# Nanobody mutations against a GMP/IMP nucleotidase

The target is a GMP/IMP nucleotidase from unclassified Porticoccaceae, or possibly one domain of it. Its site combines helices bearing aromatic and aliphatic side chains with largely polar loops.

Target sequence: MNIDWQNIDTVLLDMDGTLLDLHFDNFFWLEHLPKRYAAQNQDSDGDVIDSLRQQLFDKQGTLEWYCTDYWSSQLGVNIIALKQEISHLINERPQAYSFLKAIKAHQKKCVLITNAHPDAVALKFSVTRIEPLFDKVISSHQYGHPKEAQEFWRRLQGECPFDPERTLFIDDSESVLSAAKAYGIAHLLSIAKPDSQRASVTSTQFNSVSNFSEILSTAGGQ

The binder is a 122-residue nanobody that engages the site through its three hypervariable loops (CDR1, CDR2 and CDR3) and a little of its framework.

Starting sequence: QVQLQESGGGLVQAGGSLRLSCAASGRIFDVLAIGWFRQAPGKEREFVAAVIWETGITYNADSVKGRFTISRDNAKNTVSLQMNSLKPEDTAVYYCAATNHYRFLAGDFGYWGQGTQVTVSS

Structure prediction before any mutation:
């Protein structure tokens, strides 16, 4: 796989599942939070944990689903503190740091764009090396629209101007990549192995990257 | 790679029952969840139910809660959808799908079967 780096001025990057191992997020939302919540509520029948899992599921596709403050309020817990209990699972994906350093070394504009709540971003920055390597960090919560919506892309264009024809965007979500394609982003890559504990996935719509070293081979890309 | 094959679709009268099966093969131990989506003509694909492969924990859409039951059989590498009290609005092509993502949105499912038709007559 070859990226024509001479035609790229801007690199937009997702965080979870792209730069950072999605295992943390899968484990937190599907295992850790439900178990800790059930224990707090002395759930002996599984009724509390089942109700929680349904609540989490019912909010999917909304900005609230990503919102740590919303869930802290709804559940009477501190979501960030619960995430901190498993912060050892927050890890960079293979060669992600090297890739970010390469972008900076070649003077490409590097922008993190994420659906994650700013508090979750802050936690992940506190335990990884990636924060200093971005020119800008944008949470979709700032705009009130997730990356799957065209309004996110219009607001991003206004705040952080970019040329869609000269922009590379990498994200592990097919629905987000489809939204970016509809907006006109010309260079799109998916992630083949977002979760270190799960099998690789092959996209039928987008070229995939397993390891960032696959796209670092273009030395001297001016 | 994971391959998914649906079976068990057909025609049934309202109030009746039908059981769909999804045979999974390949690297199925590495997927997070397997589930069912449905799509009626001219409509968007709709989530129906999913099961976490390792734990057996299930999720159901509100529209089928209490009527449909998803289950897994680890020994046979199958996921089944028992559909009871069927209504004409349940008429759709039903797809088995698998994901490695903690979200269960259609765009996050990386593996899809070819679909099986369910038709509920009034």
């Amino acid at each position: 796989m070859n990226i024509d780096w001479q035609n790229i001025d801007t690199v937009l990057l997702d965080m979870d599942g792209t730069l950072l191992d999605l295992h943390f997020d899968n484990f937190f939302w599907l295992e850790h939070l439900p178990k800790r919540y059930a224990a707090q509520n002395q759930d002996s029948d599984g009724d509390v944990i089942d109700s929680l899992r349904q609540q989490l599921f019912d909010k999917q596709g909304t900005l609230e689903w990503y919102c740590t403050d919303y869930w802290s309020s709804q559940l009477g817990v501190n979501i960030i503190a619960l995430k901190q209990e498993i912060s050892h699972l927050i890890n960079e994906r293979p060669q992600a740091y090297s890739f970010l350093k390469a972008i900076k070394a070649h003077q490409k504009k590097c922008v993190l764009i994420t659906n994650a709540h700013p508090d979750a971003v802050a936690l992940k920055f506190s335990v990884t090396r990636i924060e200093p390597l971005f020119d800008k960090v944008i949470s979709s919560h700032q705009y009130g629209h997730p990356k799957e919506a065209q309004e996110f892309w219009r607001r991003l264009q206004g705040e952080c101007p970019f040329d869609p024809e000269r922009t590379l965007f990498i994200d592990d979500s097919e629905s987000v990549l489809s939204a970016a394609k509809a907006y006109g982003i010309a260079h799109l890559l998916s992630i083949a192995k977002p979760d270190s504990q799960r099998a690789s996935v092959t996209s039928t719509q987008f070229n995939s990257v397993s390891n960032f070293s696959e796209i670092l081979s273009t030395a001297g890309g001016q | 790679q994971v391959q998914l094959q649906e079976s068990g679709g057909g025609l049934v009268q309202a109030g009746g029952s039908l059981r769909l099966s999804c045979a999974a093969s390949g690297r199925i131990f590495d997927v997070l969840a397997i589930g069912w989506f449905r799509q009626a003509p001219g409509k968007e694909r709709e989530f129906v139910a999913a099961v976490i492969w390792e734990t057996g924990i299930t999720y159901n859409a509100d529209s089928v809660k209490g009527r449909f039951t998803i289950s897994r059989d680890n020994a046979k590498n199958t996921v089944s959808l028992q559909m009871n009290s069927l209504k004409p609005e349940d008429t759709a092509v039903y797809y088995c799908a698998a994901t490695n993502h903690y979200r269960f949105l259609a765009g996050d499912f990386g593996y899809w079967g070819q679909g099986t038709q369910v038709t509920v007559s009034s």

Every structure and binding effect here is computed, not measured. Numbering is sequential along each chain and follows no antibody scheme. Each candidate is built on and compared with the reference, the best design so far.

## 1. p.Phe104His

Binder Phe104, in CDR3, rests on target Phe57 and makes a backbone hydrogen bond to Gln60. According to the prediction, p.Phe104His makes the binder far better at holding the target, and this candidate becomes the reference.

His104 lies against target Ser173 instead. Binder His101 gains a hydrogen bond to the target's Asp172 backbone, and binder Tyr102 bonds through its backbone to target Gln60. Some contacts disappear, including an unfavorable approach of binder Asp62 to target Asp58. The smaller, polar ring probably lets CDR3 settle differently.

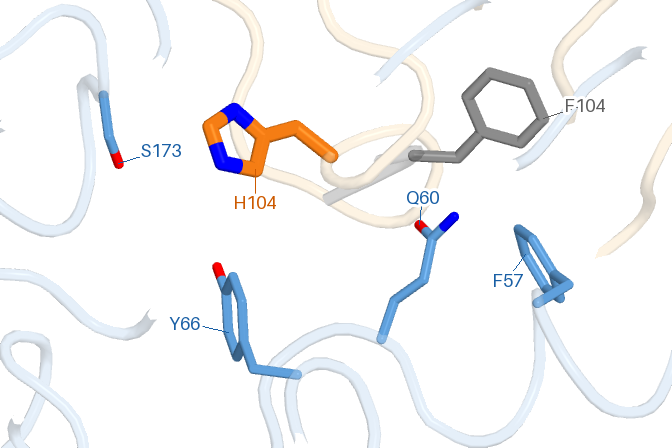
p.Phe104His with target Phe57, Gln60 and Ser173, showing the old side chain in gray, the new in orange and target residues in blue. Only one of the repeated predictions is pictured each time, with dashes for its possible hydrogen bonds; only those that persist from model to model count as bonds in the text.

## 2. p.Leu32Tyr

Binder Leu32, in CDR1, grazes target Asn26, Leu30 and Arg198. Given p.Leu32Tyr, the candidate is expected to fall far short of the reference in binding.

No reliable pose emerges. The space that accommodates leucine may be too tight for an aromatic ring.

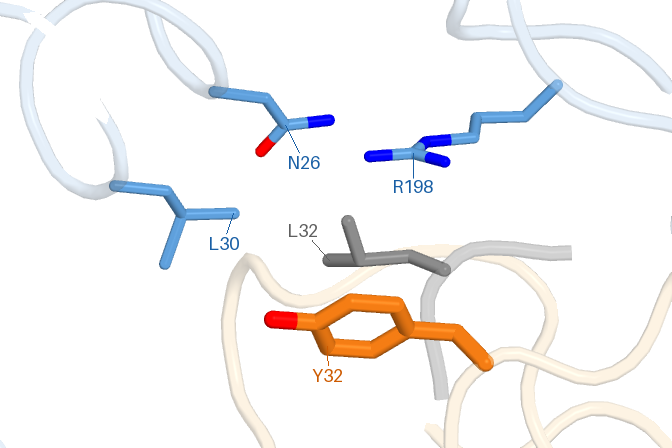
p.Leu32Tyr with target Asn26, Leu30 and Arg198.

## 3. p.Asp30Asn/p.Leu32Ile/p.Tyr102Arg

In CDR1, Asp30 pairs backbones with target Ala199, and Leu32 makes the same light contacts. Binder Tyr102 nestles against target Asn26, Trp29, Leu30 and Trp65. For this binder, the combination is predicted to hinder binding severely.

The model cannot place the candidate with confidence. Putting a charge where a ring meets hydrophobic surface is a plausible cause, but the three effects cannot be separated.

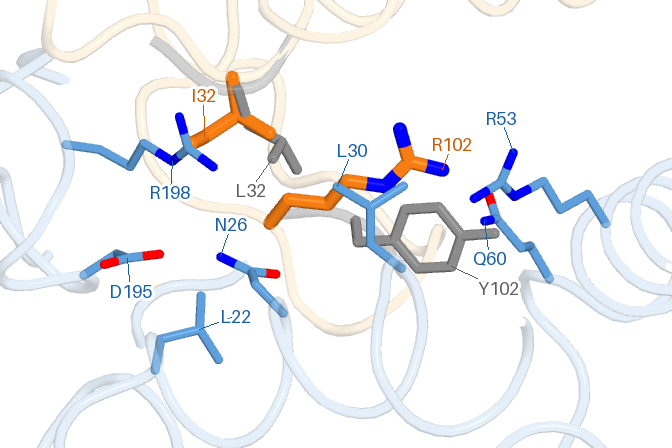
p.Tyr102Arg and p.Leu32Ile overlaid on the reference pose, with target Asn26, Leu30 and Arg198.

## 4. p.Tyr59Met/p.Arg103Lys/p.Leu105Ala

Tyr59 in CDR2 and Leu105 in CDR3 both lean on target Phe57. Binder Arg103 lies along target Trp65 and Tyr66 and forms a salt bridge with Asp172. Together, the mutations push predicted binding sharply downward.

The pose becomes uncertain. The candidate may suffer both from thinner coverage of target Phe57 and from losing arginine's flat guanidinium group.

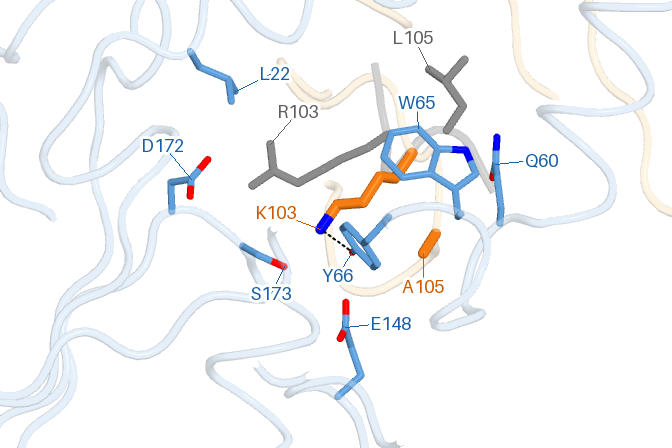
p.Arg103Lys and p.Leu105Ala with target Gln60, Trp65, Tyr66 and Asp172.

## 5. p.Asn100Gln

Binder Asn100, in CDR3, contacts target Arg198 and hydrogen-bonds to the Ala199 backbone, while its own backbone bonds to target Asn26. Compared with the reference, p.Asn100Gln is predicted to reduce affinity greatly.

Gln100 keeps these contacts and adds target Val201, but binder Gly110 loses its backbone bond to target Thr204. The extra methylene may nudge the loop away, although the contacts hardly explain so large a drop.

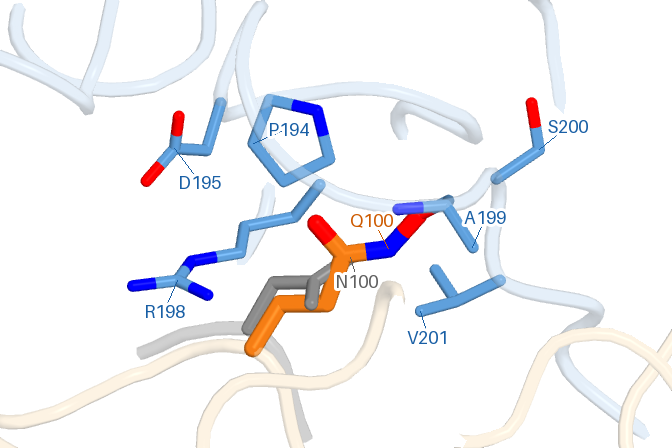
p.Asn100Gln with target Arg198, Ala199 and Val201.

## 6. p.Val31Ser/p.Thr55Asp/p.Ala106Lys

Val31 in CDR1 brushes target Arg198 and Val201, and Thr55 in CDR2 brushes target Glu31. Ala106 in CDR3 touches target Phe57 and bonds through its backbone to Gln60. Against the reference, this candidate wins on predicted affinity, and all three mutations carry forward.

Lys106 keeps the Phe57 contact and hydrogen-bonds to the backbone of target Phe57 and Asp58 at a helix end, a favorable place for a positive charge. Binder Ser31 remains peripheral, and binder Asp55 brings a like charge near target Glu31. Lysine is the likeliest contributor, but it is not tested alone.

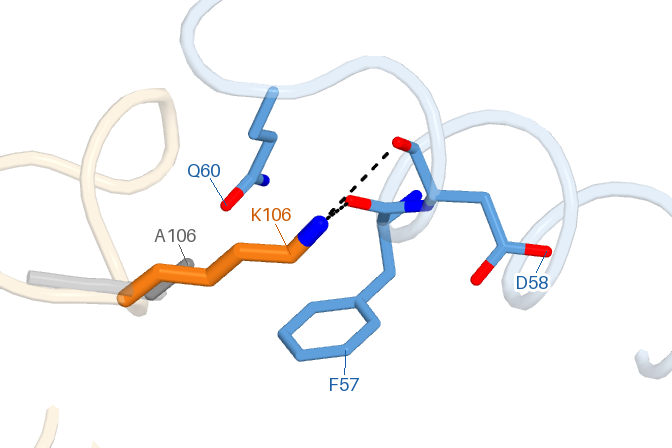
p.Ala106Lys with target Phe57, Asp58 and Gln60.

## 7. p.Asp30Leu

Binder Asp30 now only skims target Arg198 and Ala199. According to the prediction, p.Asp30Leu leaves the binder about as good at holding the target, so the reference stands.

The new leucine touches target Ala199 and pairs backbones with it. Such a bond needs no particular side chain, which may explain the tolerance.

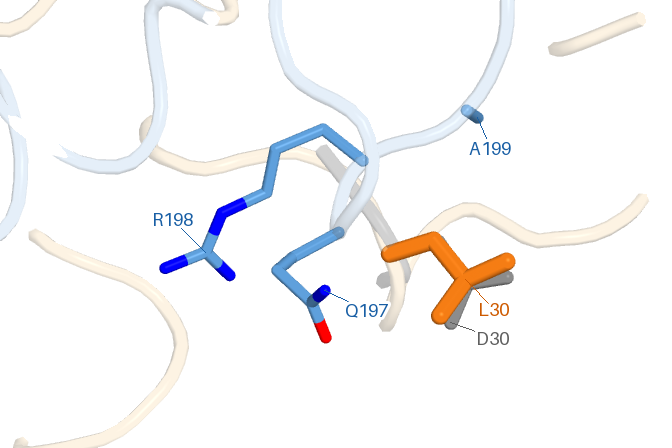
p.Asp30Leu with target Arg198 and Ala199.

## 8. p.Asp108Gln

Binder Asp108, in CDR3, hydrogen-bonds to target Ser173 and the backbone of Glu174 and Ser175. With p.Asp108Gln, the candidate is expected to fall short of the reference in binding.

Gln108 contacts only target Ser175, to which it hydrogen-bonds. A short carboxylate suits the exposed backbone NH groups at the start of a helix, and the longer, neutral amide probably caps them less well.

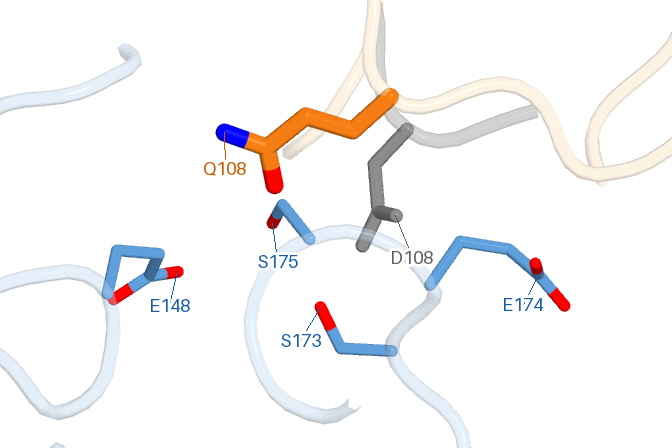
p.Asp108Gln with target Ser173, Glu174 and Ser175.

## 9. p.Asn100Thr

Binder Asn100 still links target Asn26, Arg198 and Ala199. For this binder, p.Asn100Thr is predicted to be roughly binding-neutral, and it is not carried forward.

Thr100 keeps the backbone bond to target Asn26 and trades the Arg198 and Ala199 contacts for Val201. Taken with the glutamine result, this suggests that compactness matters more than the bond to Ala199.

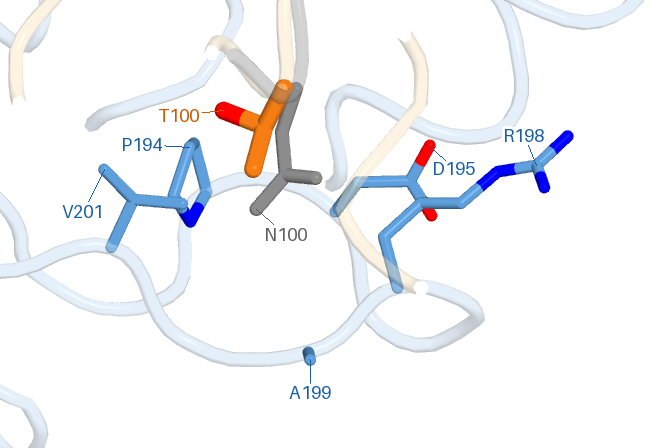
p.Asn100Thr with target Arg198, Ala199 and Val201.

## 10. p.Ser31Ala/p.Ile57Phe/p.Phe109Val

Binder Ser31 lightly touches target Arg198 and Val201, Ile57 in CDR2 rests on target Arg53, and Phe109 in CDR3 grazes target Glu174. The three mutations together push predicted binding downward.

The binder's new phenylalanine reaches target Asp50 as well as Arg53, and binder Asp55 gains a salt bridge to that arginine. Ala31 and Val109 stay marginal. However, binder His101 loses its bond to the target's Asp172 backbone, and binder Arg103 loses its salt bridge there. These CDR3 losses may outweigh the CDR2 gains, with no single mutation clearly responsible.

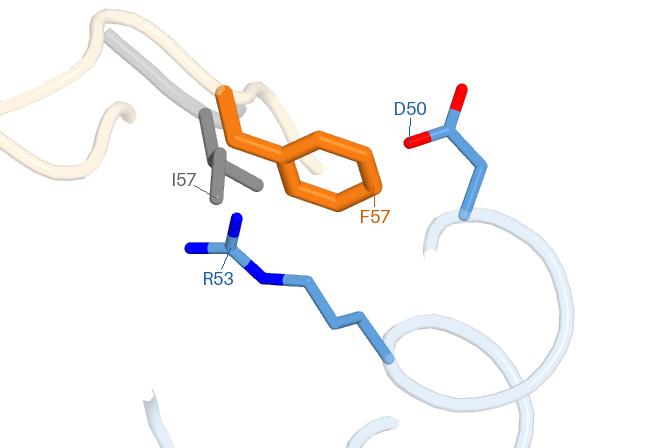
p.Ile57Phe with target Asp50 and Arg53.

## 11. p.Arg103Leu

Binder Arg103 spans target Trp65, Tyr66 and Asp172. Relative to the reference, p.Arg103Leu is predicted to reduce affinity.

Leu103 keeps target Trp65 but turns toward Trp29, Leu30 and their neighbors, the patch that binder Tyr102 occupies in the reference. The salt bridge is gone, and binder Leu32 and Asn100 both lose target Asn26. The loop appears to shift, and the new hydrophobic contact does not seem to compensate.

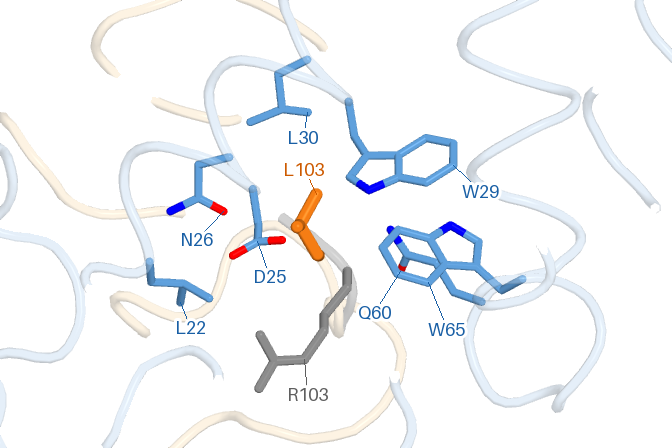
p.Arg103Leu with target Asn26, Trp29, Leu30 and Trp65.

## 12. p.Tyr59Ile/p.Tyr102Arg/p.Arg103Ser

Binder Tyr59 lies on target Arg53 and Phe57, binder Tyr102 covers the Trp29, Leu30 and Trp65 patch, and binder Arg103 pairs with target Asp172. Against the reference, this candidate loses heavily on predicted affinity.

No trustworthy pose is found. Removing two aromatic rings and a salt bridge at once probably strips away too much of the interface.

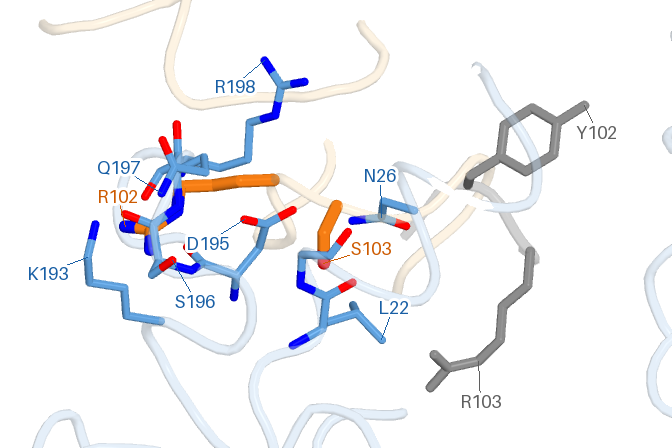
p.Tyr102Arg and p.Arg103Ser overlaid on the reference pose, with target Leu22, Asn26, Asp195 and Arg198.

## 13. p.Glu54Tyr/p.Arg103Lys/p.Lys106Asn

Binder Glu54, in CDR2, forms a salt bridge with target Arg198 while sitting near the like-charged Glu31. Binder Arg103 pairs with target Asp172, and binder Lys106 bonds to the target's Phe57 and Asp58 backbone. According to the prediction, these mutations make the binder worse at holding the target.

Tyr54 hydrogen-bonds to target Glu31 and still touches Arg198, Lys103 keeps target Trp65 and Tyr66, and Asn106 keeps target Phe57. Both salt bridges and the bonds from position 106 vanish, which likely costs more than easing the repulsion gains.

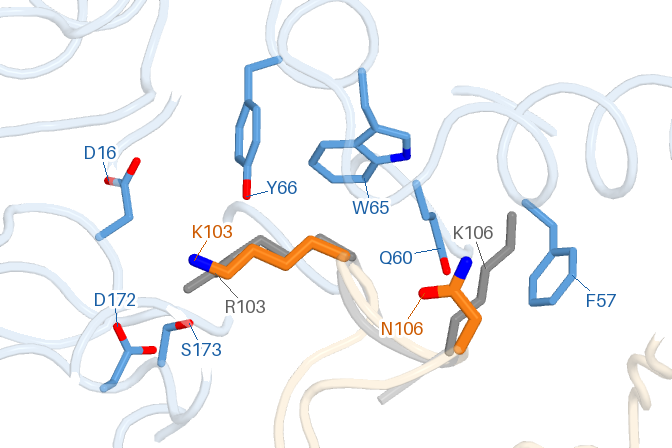
p.Arg103Lys and p.Lys106Asn with target Phe57, Trp65, Tyr66 and Asp172.

## 14. p.Ile57Ser/p.Lys106Val/p.Gly110Ala

Binder Ile57 contacts target Arg53, binder Lys106 caps the helix ending at target Asp58, and Gly110 in CDR3 skims target Glu174 and the stretch from Val201 to Thr204. Given these mutations, the candidate is expected to bind far more weakly than the reference.

Its placement is unreliable. Serine offers less packing surface, valine cannot cap the helix, and alanine may crowd a close backbone approach. Any of these could contribute.

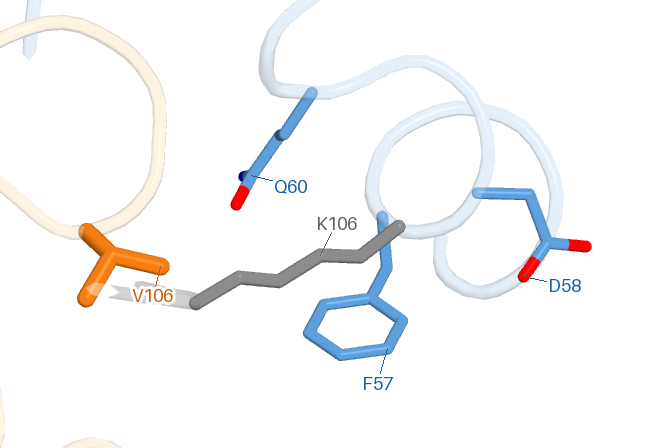
p.Lys106Val overlaid on the reference pose, with target Phe57, Asp58 and Gln60.

## 15. p.Tyr59Phe

The ring of binder Tyr59 sits against target Arg53 and Phe57. For this binder, p.Tyr59Phe is predicted to hinder binding.

Phe59 keeps both contacts, but binder Leu32 loses target Asn26 and Leu30, and binder Asp108 no longer packs against target Ser173. The hydroxyl may help orient the binder, though no local contact shows how.

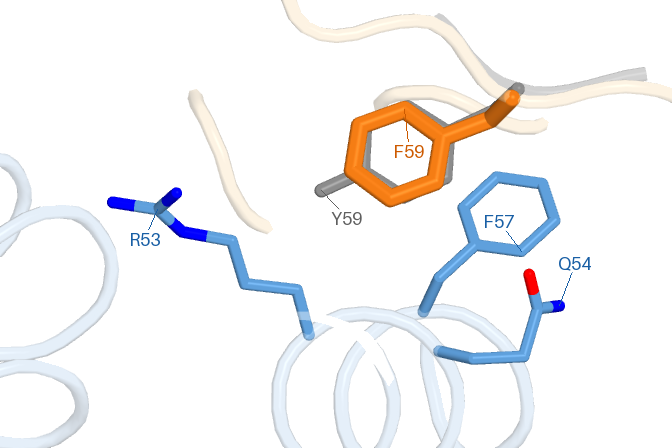
p.Tyr59Phe with target Arg53, Gln54 and Phe57.

## 16. p.Phe109Tyr

Binder Phe109 makes only glancing contact with target Glu174. The p.Phe109Tyr mutation pushes predicted binding upward, and this candidate becomes the reference.

Tyr109 is just as peripheral. Elsewhere, binder His104 gains target Gly61 and binder Tyr111 gains target Thr204, while binder Asp108 gives up packing on target Glu174. The benefit is probably indirect, through the shape of CDR3.

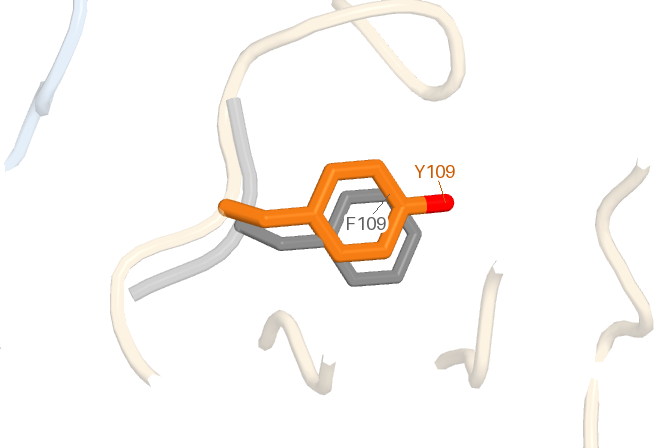
p.Phe109Tyr, with no target residue close enough to be drawn.

## 17. p.Leu32Gly

Binder Leu32 rests against target Asn26. Compared with the reference, p.Leu32Gly is predicted to reduce affinity greatly.

Gly32 holds no stable target contact, and binder Asn100 and Tyr102 both lose their backbone bonds to target Asn26. Since tyrosine also fares badly here, leucine may act as a correctly sized support for CDR3.

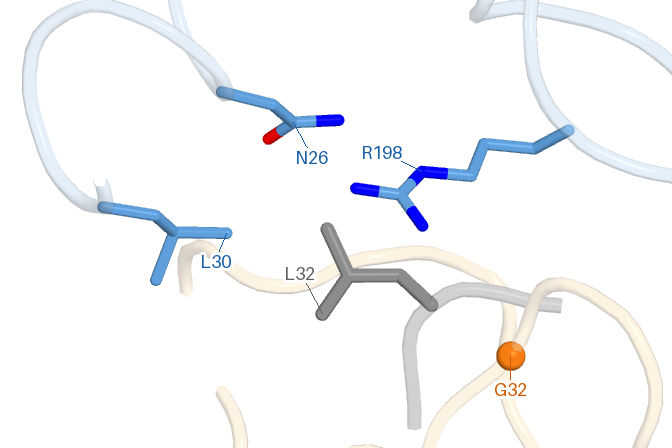
p.Leu32Gly with target Asn26, Leu30 and Arg198.

## What the predictions favor

The best design is candidate 16, carrying p.Val31Ser/p.Thr55Asp/p.Phe104His/p.Ala106Lys/p.Phe109Tyr. Its interface is modelled with confidence, and it is predicted to bind far better than the starting nanobody.

Final sequence: QVQLQESGGGLVQAGGSLRLSCAASGRIFDSLAIGWFRQAPGKEREFVAAVIWEDGITYNADSVKGRFTISRDNAKNTVSLQMNSLKPEDTAVYYCAATNHYRHLKGDYGYWGQGTQVTVSS

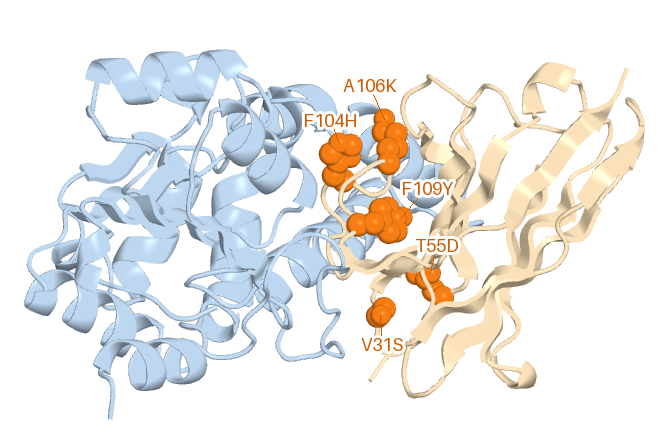
The whole final complex, with the target in pale blue, the binder in pale orange and side chains that differ from the start as orange spheres.

CDR3 carries most of the interface. The predictions favor a compact residue at binder position 100, arginine at 103 to span target Trp65, Tyr66 and Asp172, and aspartate at 108 to cap the helix after target Ser173. Histidine at binder position 104 and tyrosine at 109 each outperform phenylalanine. Binder Tyr102 on the hydrophobic patch and Lys106 at the helix end also look valuable, although both are changed only in combination. Binder His101, which bonds to target Asp172, is untested.

Outside CDR3, the predictions favor leucine at binder position 32 and tyrosine at 59, while position 30 accepts either aspartate or leucine. They argue against enlarging or removing the side chain at 32, lengthening the one at 100, and giving up the charged contacts at 103 and 108. Even a lightly touching residue deserves care, because it may hold CDR3 in position.